Antibody variants against an AlpA family phage regulatory protein

The target is an AlpA family phage regulatory protein from Comamonadaceae, possibly a single domain of it: MSAKANFSRQRAPVQPGVAPSKVVTRYVRLRELQTIVPFSVPTIWRKSRDGTFPPAVKLSARITAWSREAVEQWLNAKEGV

The starting antibody Fv, numbered sequentially along each chain: VH: EVQLVESGGGLIQPGGSLRLSCAASGFTIKGKLMSWVRQAPGKGLEWVSVIILGDATYYADSVKGRFTISRDNSKNTLYLQMSSLRAEDTAVYYCARRKFLYFLYWGQGTMVTVSS VL: DIQMTQSPFTLSASVGDRVTITCRASQSIYSSLNWYQQKPGKAPKLLIYAADTLQSGVPSRFSGSESGTDFTLTISSLQPEDFATYYCQQAYDQSLTFGQGTKVEIK

Folding the sequences together gives this model.
């Protein structure tokens, strides 16, 4: 898992592209996605690239995540009513 | 109004089997993330099992191999088939609809007692 | 499994008190922490998700915060209907672990 968050909220100097604490709460990581979708890890990446799942976002050099809102909206659409 | 109503609880001897049902109303169960969460008397909450998109299923280690979650979309009902029951399975069993990453709608529970 | 350690286990308070309950995760779970309220004989009710976001219909006296792996539920002015047991729950991985609960009792 690349869930190792390690910029400035971890006392390291702030780097360009490091998300503030509040912005991080608006994102979910791969481990969280695996609790709601039946997709393998390679499938999650493929679907993010081809547009059938929300795109992955690089929050920093070492942090890749998905918009919480986008994933929630995607899931609501797949669940239906 | 969303409602989840559990049934099928009761007293059973160790090693026995029991099937719990959860009748859903106010929404269609098909495609939804549904879960079982249990609470032993006087104790805290413990996640048991989930059925997610595509009917993939996952289980807590404590019940894996003994419990099976399933649903019948035509009856709008979730099930928990329990086998090889143990005393430590004694609990109130809640049916819950999982919305994204949290348990939003809960039933009122059905009591399962496993004792000699 | 990710362990969630709540403290205190029991808390006595009076109506109007500021109540603080803490929950510590055994590893980083980022903001994937939910809080639930449970009254005797009733199912749990979601209060807060994503560490600090109030669920619809939850009074504003409830708030959540985080610092590292420590999470806090605060009730700014305790009301009679707030005497209940409170559970944190991590939603970071498949183990979906709950804390042991904190019972808030009338002093």
């Amino acid at each position: 898992m690349s869930a190792k968050a390690n910029f400035s909220r971890q006392r390291a100097p702030v780097q360009p592209g490091v998300a503030p604490s509040k912005v991080v709460t608006r994102y979910v990581r791969l481990r969280e996605l695996q609790t709601i979708v039946p997709f393998s890890v390679p499938t999650i990446w493929r679907k993010s690239r081809d547009g059938t799942f929300p795109p992955a976002v690089k929050l920093s050099a070492r942090i890749t995540a998905w918009s919480r809102e986008a994933v929630e909206q995607w899931l609501n659409a797949k669940e239906g009513v | 109004e969303v409602q989840l109503v559990e049934s099928g609880g009761g007293l059973i001897q160790p090693g026995g089997s029991l099937r719990l049902s959860c009748a859903a109303s106010g929404f269609t169960i098909k495609g939804k993330l549904m879960s079982w969460v249990r609470q032993a008397p006087g104790k805290g909450l413990e996640w048991v099992s989930v059925i997610i998109l595509g009917d993939a299923t996952y289980y807590a280690d404590s019940v894996k191999g003994r419990f099976t979650i399933s649903r019948d979309n035509s009856k709008n009902t979730l099930y928990l088939q329990m086998s090889s029951l143990r005393a430590e399975d004694t609990a109130v069993y809640y049916c819950a609809r999982r919305k994204f990453l949290y348990f939003l709608y809960w039933g009122q529970g059905t009591m399962v007692t496993v004792s000699s | 499994d990710i362990q969630m350690t709540q403290s205190p286990f029991t808390l006595s308070a009076s109506v109007g008190d500021r109540v603080t309950i803490t929950c510590r995760a055994s590893q980083s779970i980022y903001s994937s922490l939910n809080w639930y309220q449970q009254k005797p004989g009733k199912a749990p009710k979601l209060l807060i998700y994503a560490a600090d976001t109030l669920q619809s219909g939850v009074p504003s006296r409830f708030s959540g915060s985080e610092s590292g792996t420590d999470f806090t539920l605060t009730i700014s002015s305790l009301q009679p209907e707030d005497f209940a047991t409170y559970y944190c729950q991590q939603a970071y991985d498949q183990s979906l672990t709950f804390g042991q609960g904190t019972k808030v009792e009338i002093k």

All structures and changes in binding described here come from computation, not experiment.

Heavy L101->P, in CDR-H3, was predicted to destabilize the complex severely. The leucine had rested against E32 on a target helix, and with proline there the antibody could not be placed reliably. Proline has less reach and restricts the backbone, so it may have both removed packing and bent the loop. The starting design was kept.

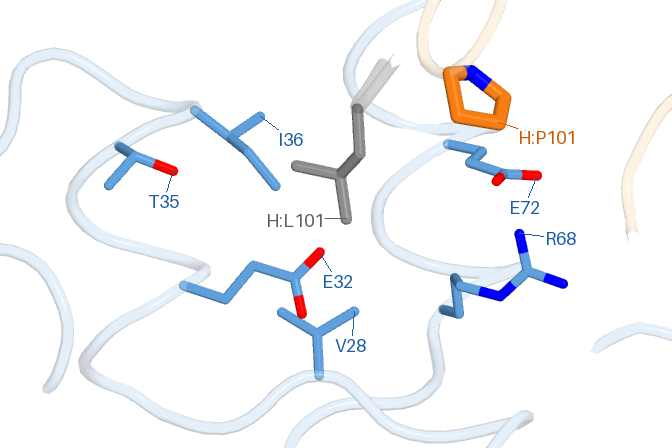
Heavy L101->P near target E32, T35 and I36, with the old side chain in gray, the new one in orange and target residues in blue. Only one of the repeated predictions is pictured each time, with dashes for its possible hydrogen bonds; the description keeps to bonds found in a majority of the models.

A large destabilization was predicted for light S31->F in CDR-L1. The serine had no consistent contact with the target, yet the variant had no trustworthy binding mode. Lost contacts cannot explain this, though a bulky ring may have crowded the loop or the nearby target surface.

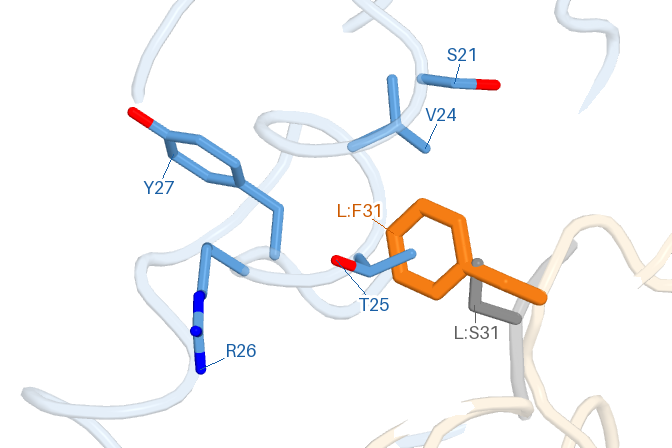
Light S31->F laid onto the earlier design's pose, beside target V24, T25, R26 and Y27.

Light L96->F, in CDR-L3, was predicted to stabilize the complex. The leucine had made no lasting contact, whereas the phenylalanine reached target T35, on the same helix as E32. Heavy L101 also gained packing against target I36, while heavy I52 lost it against target P38. The larger ring probably filled spare room beside the threonine. This variant became the best design so far, and F96 was carried forward.

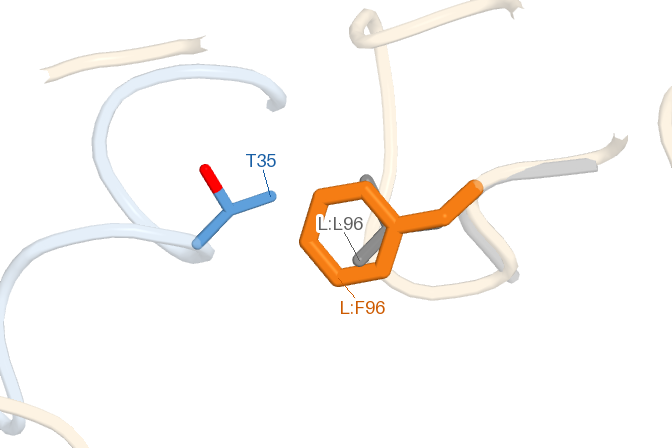
Light L96->F beside target T35.

With light S32->E in CDR-L1, the predicted complex was much less stable than that of the best design so far. The serine had formed a hydrogen bond to target E32. The glutamate made a salt bridge to target R68, but it also pressed its negative charge against E32, and heavy K32 lost its hydrogen bond to the backbone of target V81. Trading a hydrogen bond for repulsion apparently cost more than the salt bridge returned.

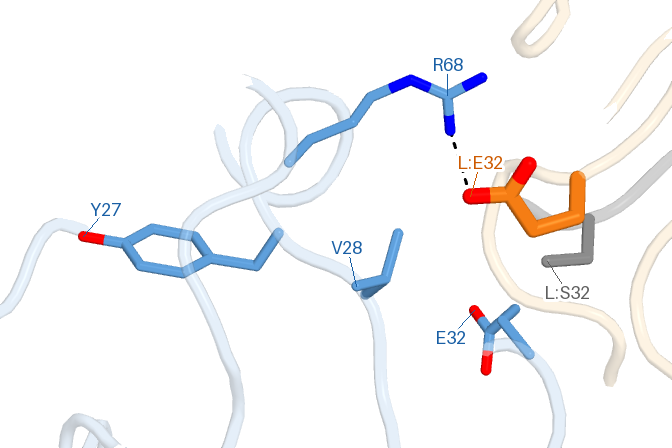
Light S32->E with target Y27, V28, E32 and R68.

Light S32->A was also predicted to destabilize the complex greatly, and it gave no dependable pose. Alanine adds neither bulk nor charge and simply removes the hydroxyl that bonded to target E32. Together with the glutamate result, this suggests that the position needs a small hydrogen bond donor facing that carboxylate.

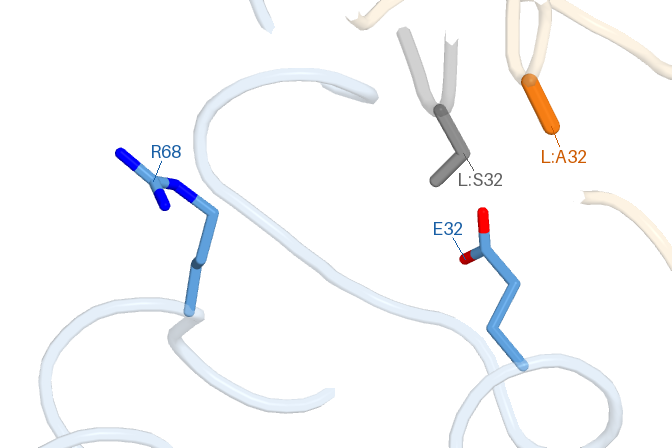
Light S32->A with target E32 and R68.

Heavy G31->R, in CDR-H1, brought a steep drop in predicted stability. The glycine had only grazed target E79, and the arginine only grazed target K78. Elsewhere, heavy F100 gained packing on target V28 and light S31 on target T25, but heavy L33 came away from target I36 and L75, and light D52 lost its salt bridge to target R26. Replacing a flexible glycine may have reshaped the loop and disturbed its hydrophobic contacts.

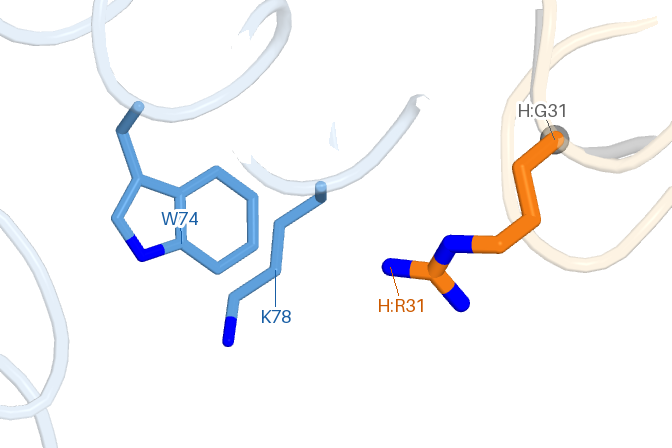
Heavy G31->R near target W74 and K78, with the old binder laid onto the new pose.

In CDR-H2, heavy L53->Q was predicted to be strongly destabilizing. The leucine had lain against W74 and K78 on the target helix that also carries R68, and the glutamine variant could not be docked with confidence. A tryptophan ring and the hydrocarbon stem of a lysine make a good seat for leucine, and probably a poor one for an amide that must shed water to sit there.

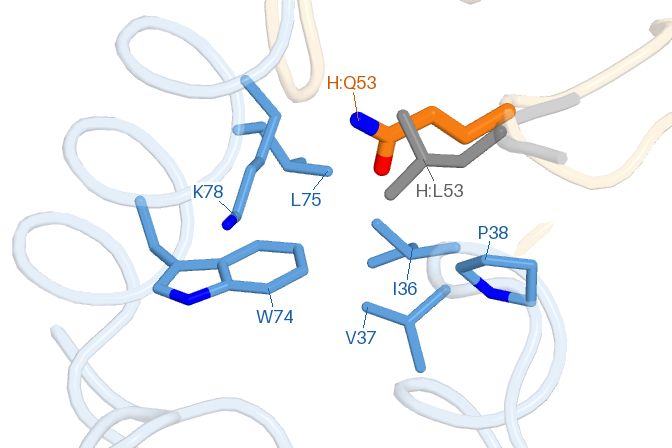
Heavy L53->Q among target P38, W74, L75 and K78.

Light Y92->H, in CDR-L3, was predicted to destabilize the complex. The tyrosine had packed against target R31 and E32, with a backbone-to-backbone hydrogen bond to E32. Histidine kept all of this and added a hydrogen bond to E32, so the contacts do not explain the loss. Perhaps the tyrosine ring matched this surface more closely.

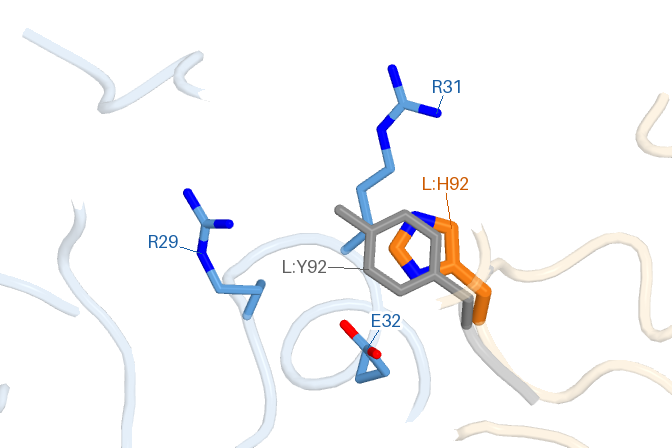
Light Y92->H with target R29, R31 and E32.

Predicted stability also fell with light Y92->L. Leucine still lay against target R31 and E32, but the backbone hydrogen bond was gone. Heavy F100 gained contact with target V28, light Y49 with target R68, and light Q27 a hydrogen bond to target R31, while heavy K32 lost its bond to target V81 and heavy L33 its packing on target L75. Hydrophobic bulk alone did not seem to replace the shape of tyrosine.

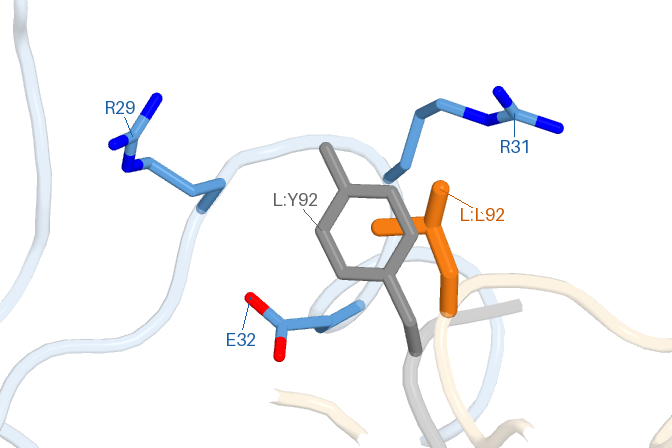
Light Y92->L with target R29, R31 and E32.

Light Y30->W, in CDR-L1, left the predicted stability essentially unchanged. The tyrosine had packed against R29 in a target loop, and the tryptophan kept that contact while extending to target L59 and I63. Either ring seems able to cover the arginine, and the wider contact brought no clear benefit. The best design so far kept Y30.

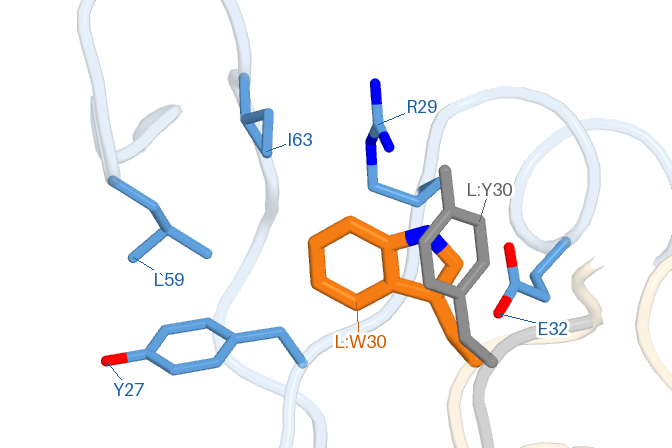
Light Y30->W with target R29, L59 and I63.

The framework mutation light Y49->W was predicted to destabilize the complex substantially. The tyrosine had just brushed target R68, and the tryptophan did no more than brush target R68 and E72. Heavy F100 gained packing on target V28, but heavy I52 lost target I36 and heavy K32 lost its hydrogen bond to target V81. The local contacts say little about why, although the larger ring may have nudged the antibody out of position.

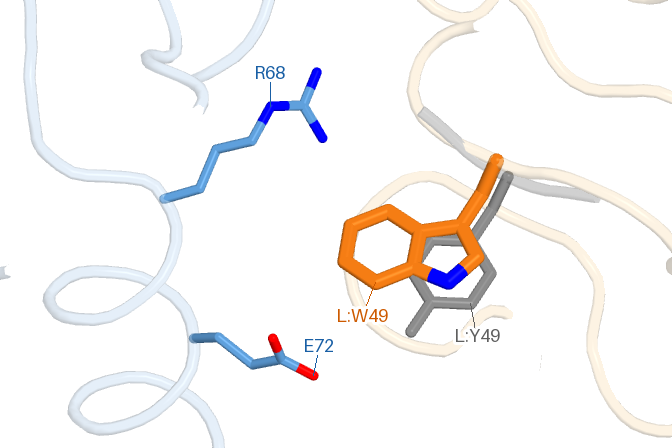
Light Y49->W beside target R68 and E72.

Reversing a charge in CDR-L2 with light D52->R made the predicted complex far less stable. The aspartate had formed salt bridges with target K22 and R26, and no credible pose emerged for the arginine variant. The likely reason is that it removed this attraction and brought a positive charge up to an already basic patch.

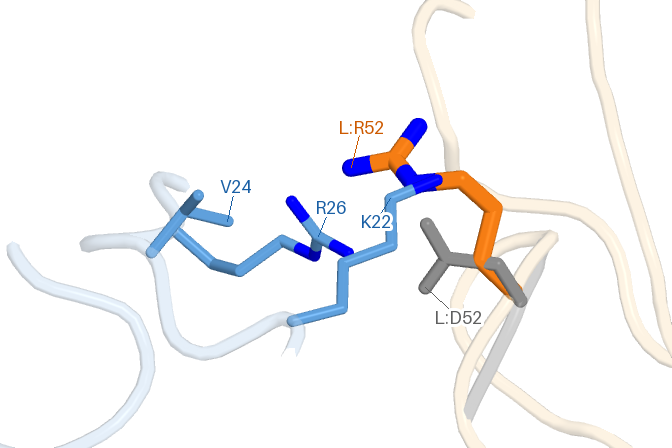
Light D52->R laid onto the earlier design's pose, near target K22, V24 and R26.

Heavy I52->T, in CDR-H2, was predicted to destabilize the complex heavily. The isoleucine had packed against target I36 and V37, where a helix runs into a loop, and the variant's placement was uncertain. Threonine keeps the branched shape but is shorter and carries a hydroxyl, so it probably covered these nonpolar side chains poorly.

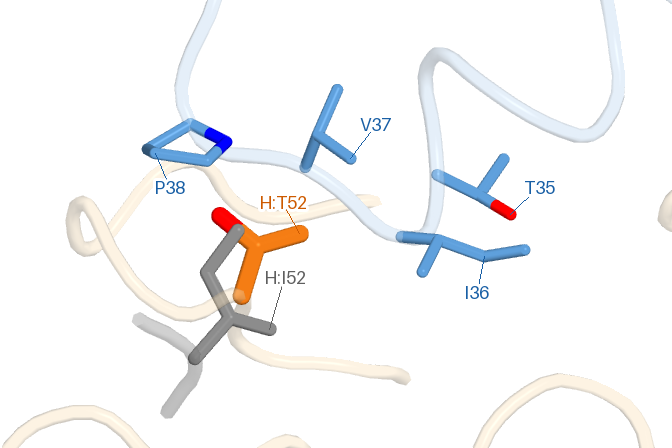
Heavy I52->T with target T35, I36, V37 and P38.

For heavy L101->H, the prediction was a major destabilization. In the best design so far, the leucine touched both E32 and I36 of the target, and histidine left no well-defined pose. Histidine does not restrict the backbone as proline does, so the two results together point to a need for the leucine side chain itself, nonpolar and long enough to reach the helix.

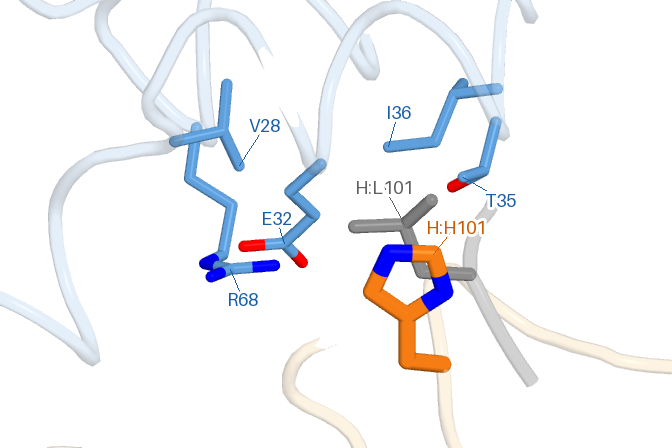
Heavy L101->H among target V28, E32, T35, I36 and R68.

Light D93->N, in CDR-L3, was predicted to destabilize the complex sharply. The aspartate had lain against target R31 and formed a salt bridge with it, while the variant found no convincing position on the target. Asparagine is almost the same size and shape, which suggests that the negative charge was what mattered.

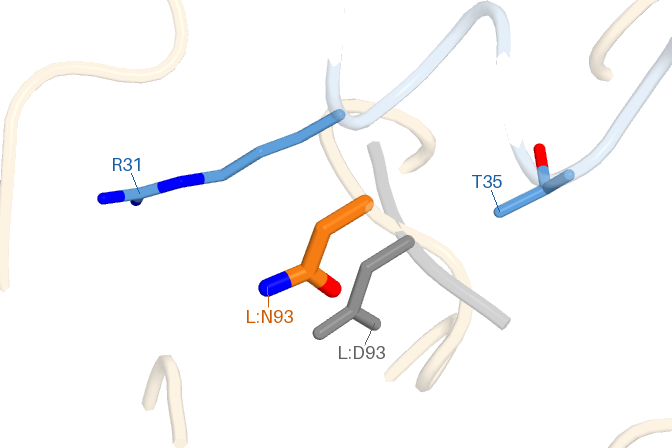
Light D93->N with target R31 and T35.

Heavy Y102->E, in CDR-H3, was predicted to stabilize the complex. The tyrosine had made only glancing contact with target E72, whereas the glutamate formed a salt bridge with target R68. Light Y49 now packed on R68 as well, and heavy F100 on target V28. In exchange, the positive charge of heavy K99 came close to R68, and heavy K32 lost its hydrogen bonds to the backbone of target E79 and V81. Light E32 had reached the same arginine, but the new glutamate did so without crowding target E32, which may explain the difference. This variant became the best design so far, carrying both light F96 and heavy E102.

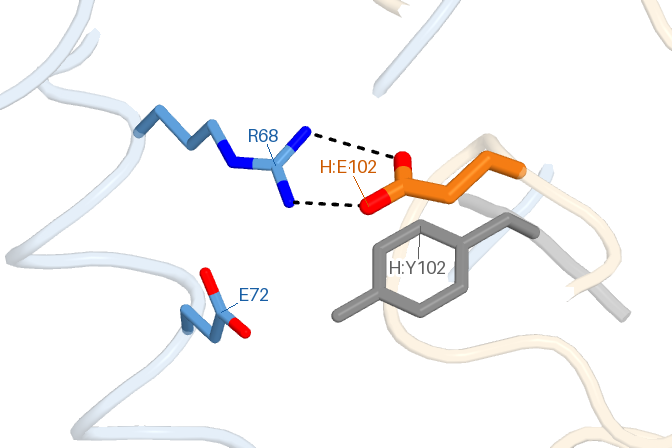
Heavy Y102->E with target R68 and E72.

Made on that background, light Y92->W was predicted to destabilize the complex by a wide margin. The tryptophan left the tyrosine's place on target R31 and E32 and settled against target Y27, R29, L59 and I63, with a backbone hydrogen bond to R29. The whole pose shifted. Heavy L53 gained target P38 and heavy Y58 gained target Q34, but heavy K32, L33 and I52 lost their packing on target E79, L75 and I36, respectively. With histidine and leucine also scoring below it, tyrosine appears to have the size and shape this site prefers.

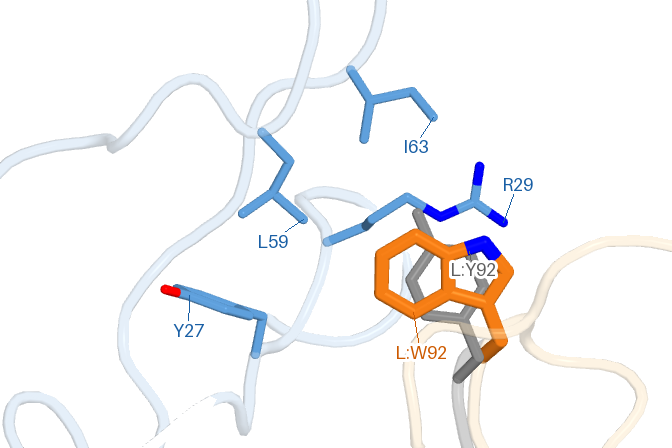
Light Y92->W with target Y27, R29, L59 and I63, the old binder laid onto the new pose.

The best design overall was light L96->F/heavy Y102->E. It was predicted to form a far more stable complex than the starting design, with moderate confidence in the modelled interface.

Its sequence: VH: EVQLVESGGGLIQPGGSLRLSCAASGFTIKGKLMSWVRQAPGKGLEWVSVIILGDATYYADSVKGRFTISRDNSKNTLYLQMSSLRAEDTAVYYCARRKFLEFLYWGQGTMVTVSS VL: DIQMTQSPFTLSASVGDRVTITCRASQSIYSSLNWYQQKPGKAPKLLIYAADTLQSGVPSRFSGSESGTDFTLTISSLQPEDFATYYCQQAYDQSFTFGQGTKVEIK

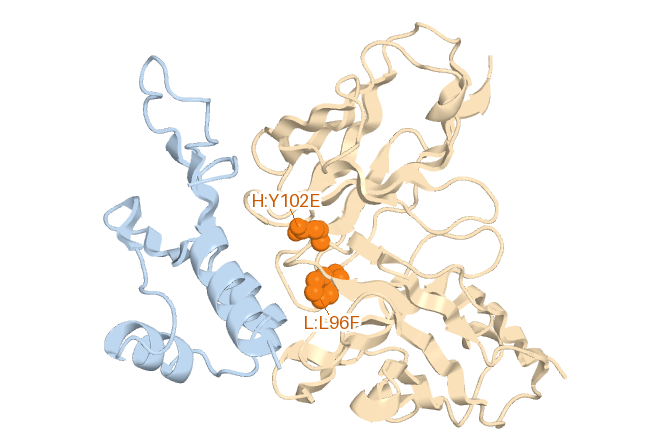
The whole final complex, with the target in pale blue, the binder in pale orange and the side chains that differ from the start as orange spheres.

Against this target, the predictions favor a nonpolar core laid across the helices that carry I36 and W74. Heavy I52 and L101 cover target I36 and its neighbors, and heavy L53 sits on target W74 and K78, all with a preference for aliphatic side chains over the polar ones tried. Light F96 supplies an aromatic ring against target T35. Heavy L33, R98 and F100 also contact these helices in the model, but they were never varied, so their importance is inferred from structure alone.

Around that core, the predictions favor acidic residues facing the target's arginines: light D52 at R26 and R9, light D93 at R31, and heavy E102 at R68. Target E32 is best met by the small hydroxyl of light S32 and by the ring and backbone of light Y92, while light position 30 accepts tyrosine or tryptophan over target R29.

The predictions argue against neutralizing or reversing those acidic residues, placing a carboxylate against target E32, or putting polar side chains or proline into the core. They also disfavor the bulkier replacements tried at heavy G31, light S31 and light Y49, even though the original residues hardly touched the target at the time. New contacts alone did not ensure a more stable predicted complex, and the gains came where a little-used position found a chemically suitable partner while the core stayed largely in place.